The target is cyanophycin synthetase from Dickeya, possibly just one domain of it: MPLGKTFFSETLNNRLAPESRRGIAAAGRFAGSLGLPVFVKPNNLSQGAWVTKVYDMPSMAAICNHIFSRTDVLLVEQVCQGRDYRVVVLGGTVISAYERFPLAVYGDGMRTIQQLLVAAQQSLTHRGRPGSQINPHDPRIDIKLADMGLSRKTILPAGQKTFLLDKANLSTGGTSVDFTDTIHQSFAELAITATASLGLRIAGVDIICRDLCTDAATQPWNIIKINSAPGLNNYAALGPEQRERVKALYRQILLLIQQESTITQH

The starting binder is a nanobody, numbered sequentially along its chain: QVQLQESGGGLVQAGGSLRLSCAASAAVSGFKTYGWYRQAPGKERAAAAAANRRGTPVAADSVKGRFTISRDNAKNTVYLQMNSLKPEDTAVYYCAAVYDDYDDTLYWGQGTQVTVSS

The two are predicted to dock like this:
């Protein structure tokens, strides 16, 4: 379980007993006791919620004020190390779960990193994914390469894997590994509850944890994002089994819509 | 939403200096990275100089030793000091920054024209 604590808007604090009050100043002291950086987010994780990794106290105050302009309760919690997962929920069930990896290239000893990027973009088009999912000119790639002492003109040794982005969600040209059948029930329930708390029937829940296949109670984890319109194309592109799961899920969506219309009539 | 606004461009003679400014609507200390990109006529936008969170600079070979990137956290501003300017430095210069959120969100400024006359 990640270390975390809730904090309240001025409006809500004015209605609480003095000993129960905790506002932005208390949030700052708690963040300091955890050690920066921390995550700061709305407690209810509403659609379009602001989840921010905060590295300094001026940013902490600004983010807290921004959140309190929209809701009365925020959560400050530790940043957890781990693997990046997306769990897709429909109608109270997990319909897919997969680990996400950032965009990478593999050197061939001959082509530059830029040439490998263009080739990777072209390869997505041949596999039925939009080529626009990789931007070969993404400025974030320049910064990451520079931190590694590399450039777009570098020729990587044959077989050398190099990650070009830090986050799996910066380009949908990254890779995925399917965990739909092996997700632990505790994480499935976590994703389902988070989706329902936002009033959503379908959502992609982005989770950082050590192992999605073990009990959430035995490890630190963060829910970092809830997306109300998750795309299933990347999952379907993983293979024939995943494509059939997506087809079956759309059939289930249609059945749920039909069932709800029948109930609503009476 | 972070907004970036460049200023300080203009016309300068070769060998001269300019300082570009990029004012931000949010704390620049929250940037994971920040940098300057330029687009010369008929060419693609390319990196000129950038820095990481600690302020460690990296510059393109064509501008090394001439361009210096810096920031002022109190003024929420990033700077590019351009010295020993050459006609080939003529371009539109864009501020870019990556905000350290879950998504590493990338923000661009609108650009400022720099023209170096021979």
């Amino acid at each position: 379980m990640p270390l975390g604590k809730t904090f309240f808007s001025e409006t809500l604090n004015n209605r609480l007993a003095p000993e129960s009050r905790r506002g932005i100043a208390a949030a700052g002291r708690f963040a300091g006791s955890l050690g920066l950086p921390v995550f700061v987010k709305p407690n209810n994780l509403s659609q379009g919620a602001w989840v921010t990794k905060v590295y300094d106290m001026p940013s902490m105050a600004a983010i807290c004020n921004h959140i309190f302009s929209r809701t009365d309760v925020l959560l400050v919690e530790q940043v957890c190390q781990g693997r990046d997962y997306r769990v897709v929920v429909l109608g109270g069930t997990v319909i897919s779960a997969y680990e996400r990896f950032p965009l990478a290239v593999y050197g061939d000893g001959m082509r530059t990193i830029q040439q490998l990027l263009v080739a990777a973009q072209q390869s997505l088009t041949h596999r039925g994914r939009p080529g626009s999912q990789i931007n070969p000119h993404d400025p974030r790639i320049d910064i990451k390469l520079a931190d590694m002492g590399l450039s777009r003109k570098t020729i990587l040794p044959a077989g050398q894997k190099t990650f070009l982005l830090d986050k799996a969600n910066l380009s949908t040209g990254g890779t995925s590994v399917d965990f739909t059948d092996t997700i632990h029930q505790s994480f499935a329930e976590l994703a389902i509850t988070a989706t329902a708390s936002l009033g959503l029937r379908i959502a992609g829940v982005d989770i950082i944890c050590r192992d999605l296949c073990t009990d959430a109670a035995t490890q630190p984890w963060n829910i970092i994002k809830i997306n109300s319109a998750p795309g299933l194309n990347n999952y379907a592109a993983l293979g024939p089994e995943q494509r059939e799961r997506v087809k079956a899920l759309y059939r289930q969506i249609l059945l749920l819509i039909q069932q709800e219309s029948t109930i609503t009539q009476h | 939403q972070v907004q970036l606004q460049e200023s300080g461009g203009g016309l300068v003679q070769a060998g001269g200096s300019l300082r570009l400014s990029c004012a931000a609507s949010a704390a620049v200390s929250g940037f994971k990275t920040y940098g300057w990109y330029r687009q010369a006529p008929g060419k693609e936008r390319a990196a000129a100089a950038a820095a990481n969170r600690r302020g460690t600079p990296v510059a393109a070979d064509s501008v090394k030793g001439r361009f210096t990137i810096s920031r002022d956290n109190a003024k929420n501003t990033v700077y590019l000091q351009m010295n020993s300017l050459k006609p080939e430095d003529t371009a539109v210069y864009y501020c870019a920054a990556v905000y350290d959120d879950y998504d590493d969100t990338l923000y661009w400024g609108q650009g400022t024209q720099v023209t170096v006359s021979s």

All structures and changes in binding here are computed, not measured.

## Trial 1: positions 33 and 102

With T33->A/Y102->R, the binder likely ranks far below the starting design. Before the change, T33 in CDR1 rests on the target's I143, and Y102 in CDR3 lies against its F39, V51 and I224. The variant has no reliable pose. A charge probably suits that hydrophobic patch poorly, but the two mutations can't be separated.

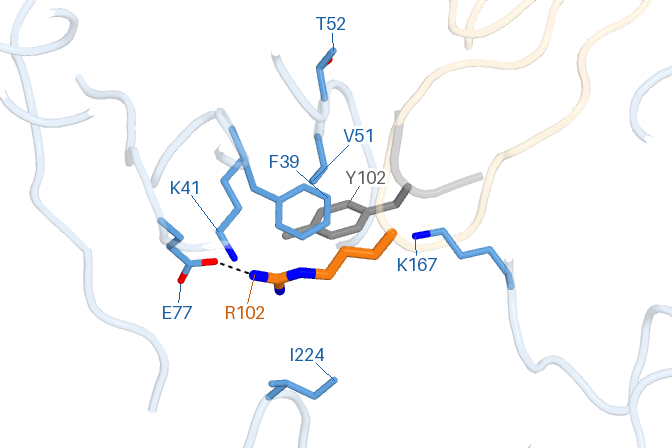
Y102->R near target F39, V51 and I224, with the old side chain gray, the new one orange and target residues blue. In every panel, a dashed line is a polar contact in that particular model; the description keeps to bonds found in a majority of the models.

## Trial 2: position 57

Of the two, the starting design and the P57->T variant, the better predicted binder is the variant. This CDR2 position goes from no steady contact to merely grazing the target's A146. Nearby, however, the binder's N52 gains packing on target I143 and a hydrogen bond to D147, while CDR3 loses a backbone hydrogen bond to target K167. Removing the rigid proline may let CDR2 settle against the helix. The variant becomes the working design.

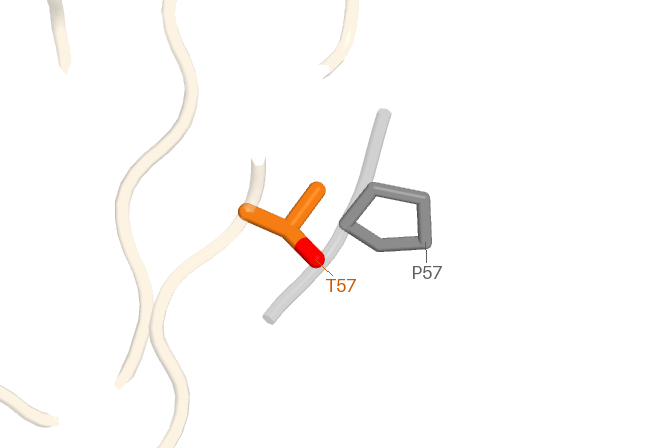
P57->T, with no target residue close enough to draw.

## Trial 3: positions 52, 99 and 101

Where N52->S/Y99->L/D101->N is made, predicted affinity climbs. S52 gives up the hydrogen bond to target D147 and only brushes I143. In CDR3, L99 makes light contacts where tyrosine sat against target W50 and T52, while the now neutral N101 settles onto target V51. Framework N76 also gains a hydrogen bond to target H66.

Shedding a charge beside valine could help, but the contacts don't clearly explain the gain, and no single mutation can take credit. All three carry forward.

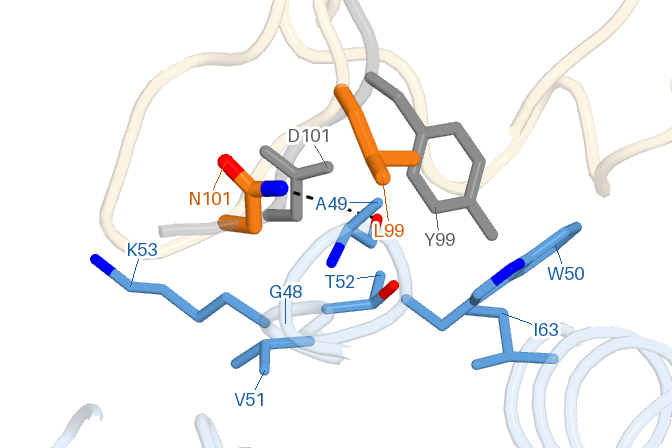
D101->N and Y99->L beside target A49, W50, V51 and T52.

## Trial 4: positions 27 and 101

A27->D/N101->H greatly weakens predicted affinity. A27 in CDR1 sits against target A62 and H66, with a backbone hydrogen bond to the latter. Aspartate loses these contacts, and H101 only skims the V51 that asparagine packed against. The pose shifts, taking the binder's Y102 off target F39. Either larger side chain might be disturbing the fit, and both are dropped.

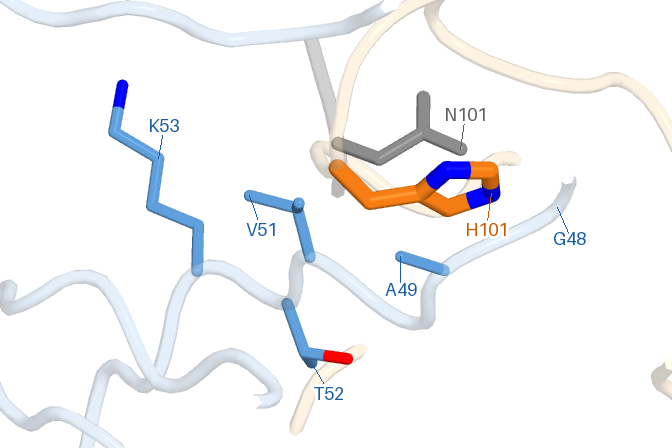
N101->H near target V51, T52 and K53.

## Trial 5: positions 33 and 106

The binder is modified through T33->I/L106->Y, and its predicted affinity holds about steady. I33 meets target I143 just as threonine did. In CDR3, Y106 keeps leucine's contacts with target P139 and R140, adding D138 and a hydrogen bond to N135. But the pose moves, costing the binder's D100 its backbone bond to target K53 and Y102 its contact with F39. Gains and losses may cancel. The working design stays.

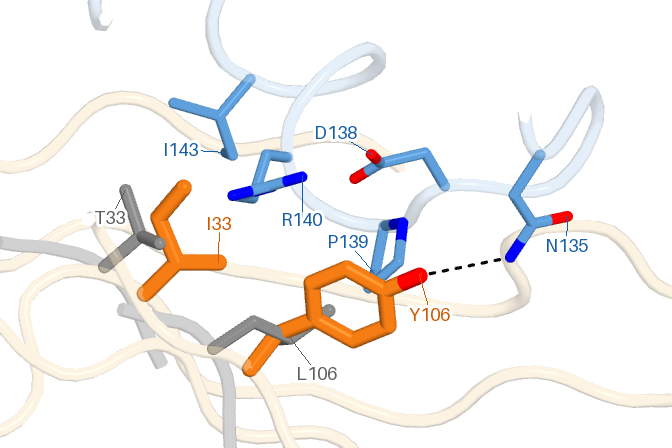
L106->Y and T33->I with target N135, D138, P139, R140 and I143.

## Trial 6: positions 33 and 103

With T33->S/D103->E, the binder likely ranks above the working design. Serine still rests on target I143. In CDR3, E103 keeps the negative charge but loses aspartate's salt bridge to target K225, while framework D61 gains one to target K153. The local contacts don't account for the improvement, though they suggest the K225 bridge is dispensable. Both mutations are kept.

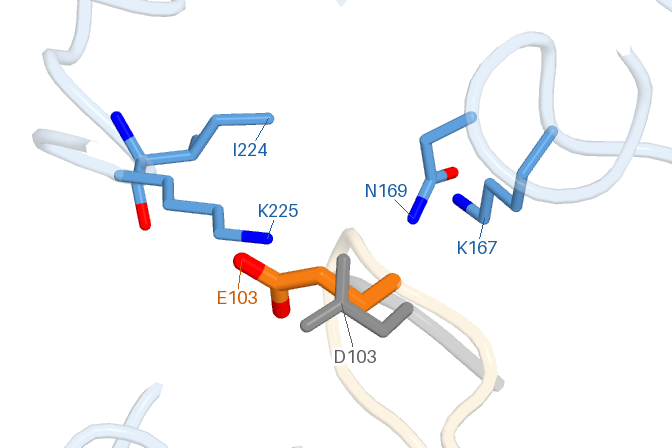
D103->E among target K167, N169, I224 and K225.

## Trial 7: positions 33 and 103

Between the working design and the S33->T/E103->P variant, the better predicted binder is the working design, by a wide margin. The variant has no dependable pose. Threonine at 33 has already been accommodated against target I143, so suspicion falls on proline. Although E103 touches the target only lightly, proline removes its charge and constrains the backbone right beside the binder's Y102.

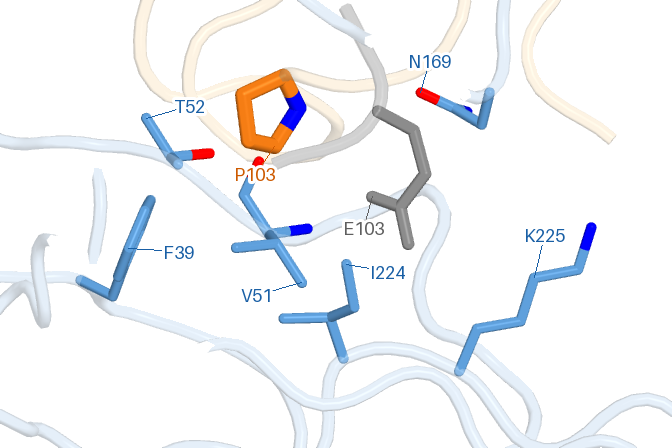
E103->P laid onto the earlier design's pose, near target N169, I224 and K225.

## Trial 8: position 99

Where L99->M is made, predicted affinity is roughly preserved. Leucine sits against target A49, whereas methionine only grazes A49 and V51. The binder's N101 and E103 pick up backbone hydrogen bonds to target K167 and N169, respectively, with no net benefit. This spot seems to accept either hydrophobic side chain, and leucine stays.

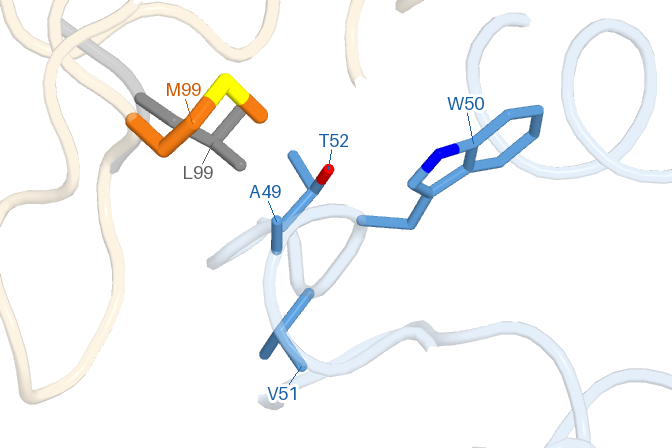
L99->M next to target A49, W50, V51 and T52.

## Trial 9: position 29

S29->R weakens predicted affinity. In CDR1, serine only brushes target I63. Arginine reaches target S59, packing and hydrogen bonding there, but the binder's L99 comes off target A49. An exposed hydrogen bond may be too little compensation for accommodating a long, charged side chain. S29 is retained.

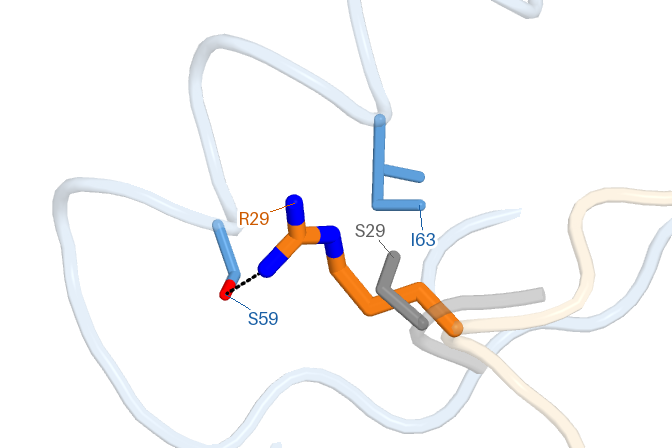
S29->R with target S59 and I63.

## Trial 10: position 104

The binder is modified through D104->S, and its predicted affinity falls sharply. D104 in CDR3 lies against target K167 and makes a backbone hydrogen bond to R140, though it also sits near the like-charged D166. Serine keeps only the backbone bond, and the binder's L99, D100 and N101 lose their packing on target A49, K53 and V51.

An acid between lysine and arginine plausibly holds the whole loop in place, outweighing any repulsion from the target's D166. Aspartate stays.

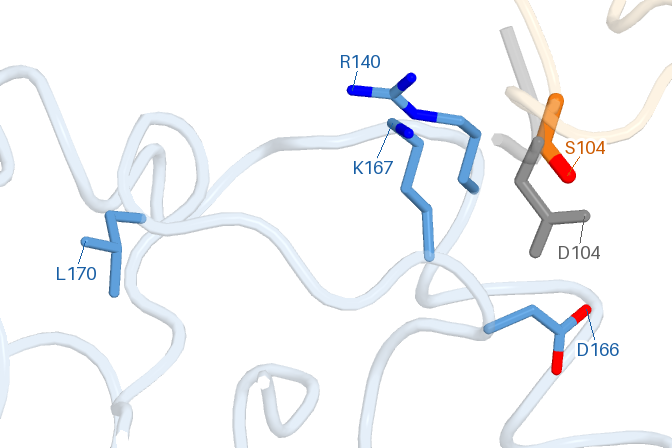
D104->S among target R140, D166, K167 and L170.

## Trial 11: positions 27, 52 and 101

With A27->Y/S52->W/N101->V, the binder likely ranks far below the working design, and no trustworthy pose emerges. A27 and S52 are small residues set against target helices, at H66 and I143, so aromatic rings may not fit. Valine also removes the polar amide from position 101, beside target V51. The individual effects are unresolved, and none is kept.

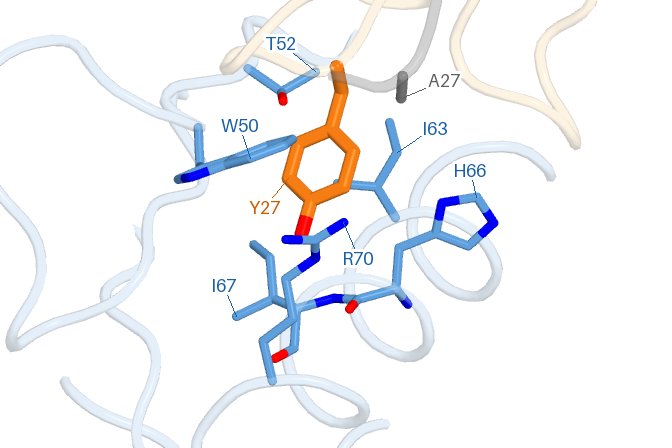
A27->Y near target W50, I63, H66, I67 and R70.

## Trial 12: position 30

Of the working design and the G30->D variant, the working design is predicted to bind better. This CDR1 glycine hardly touches target T52. Aspartate packs on target I63, putting a charge against a hydrophobic side chain. The binder's E103 gains a salt bridge to target K225, but L99 and N101 lose their hold on target A49 and V51. The mismatch, or the loss of glycine's flexibility, may be responsible.

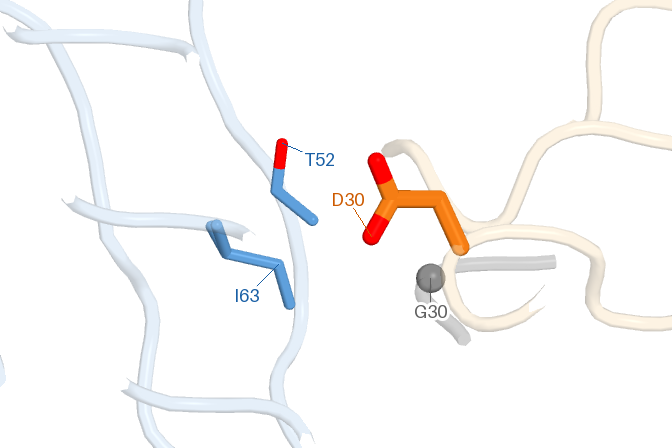
G30->D beside target T52 and I63.

## Trial 13: positions 100, 101 and 104

Where D100->N/N101->S/D104->G is made, predicted affinity drops steeply, leaving no credible pose. In the working design, D100 holds target K53 through a salt bridge, packing and a backbone hydrogen bond, and also bonds to target Y55. N101 and D104 rest on target V51 and K167. Removing two acids that face lysines probably hurts, consistent with trial 10, though each mutation's share is unknown.

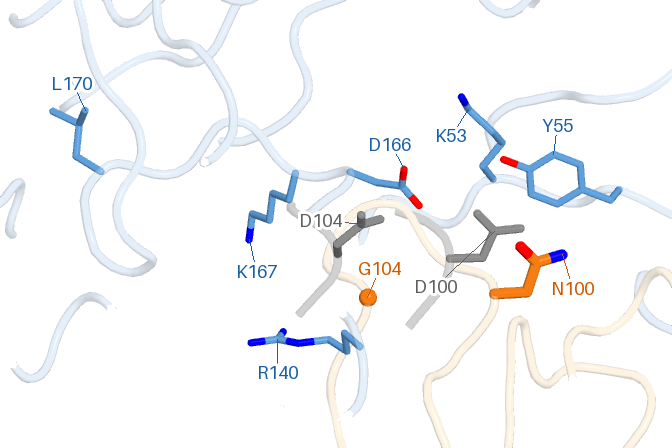
D100->N and D104->G with target K53, Y55, R140, D166 and K167.

## Trial 14: positions 52 and 102

S52->P/Y102->I greatly weakens predicted affinity, and the variant can't be placed reliably. Y102 had been nestled among target F39, I208, N222 and I224, hydrogen bonding to the backbone of C80. Isoleucine is hydrophobic but lacks the ring, reach and hydroxyl. Proline could also distort CDR2 where serine meets target I143, so either mutation may be at fault.

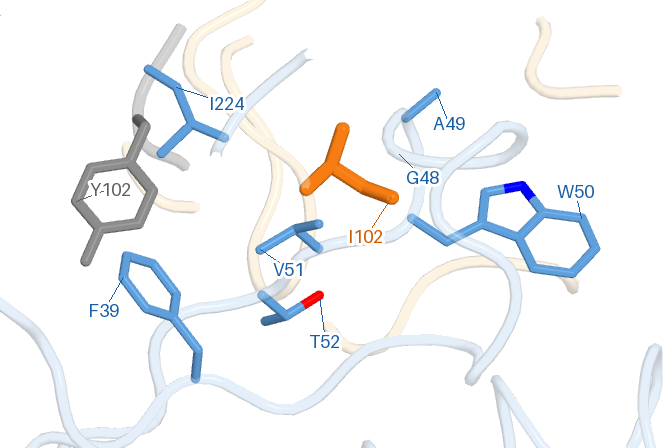
Y102->I laid onto the earlier design's pose, near target F39, V51 and I224.

## What the target wants

The best design comes from trial 6 and is predicted to bind far better than the start. It carries T33->S/N52->S/P57->T/Y99->L/D101->N/D103->E: QVQLQESGGGLVQAGGSLRLSCAASAAVSGFKSYGWYRQAPGKERAAAAAASRRGTTVAADSVKGRFTISRDNAKNTVYLQMNSLKPEDTAVYYCAAVLDNYEDTLYWGQGTQVTVSS

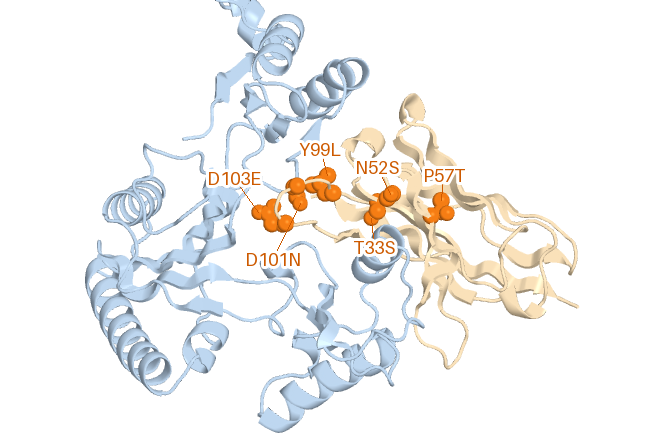
The final complex, with the target pale blue, the binder pale orange and side chains that differ from the start as orange spheres.

The predictions favor an acidic CDR3 with an aromatic anchor. Keep D104 against the target's K167, the clearest single requirement. Keep D100 against target K53 and Y102 in the patch around target F39 and I224 too, although both were only changed alongside other mutations. Leucine or methionine suits binder position 99, and the best design has asparagine at 101 and glutamate at 103.

Along the target's P139 to D147 stretch, the modelled interface uses the binder's S33, S52, V58, V98, L106 and W108 for packing, and Y37, R54 and T56 for polar bonds. Threonine is preferred to proline at binder position 57. The binder's K32 and D61 add salt bridges to target D166 and K153.

The predictions also favor small, uncharged residues at binder positions 27, 29 and 30. Treat proline at 52 or 103 and tryptophan at 52 as suspect, and be wary of gaining a local contact while loosening CDR3 from the target's A49 to K53 segment.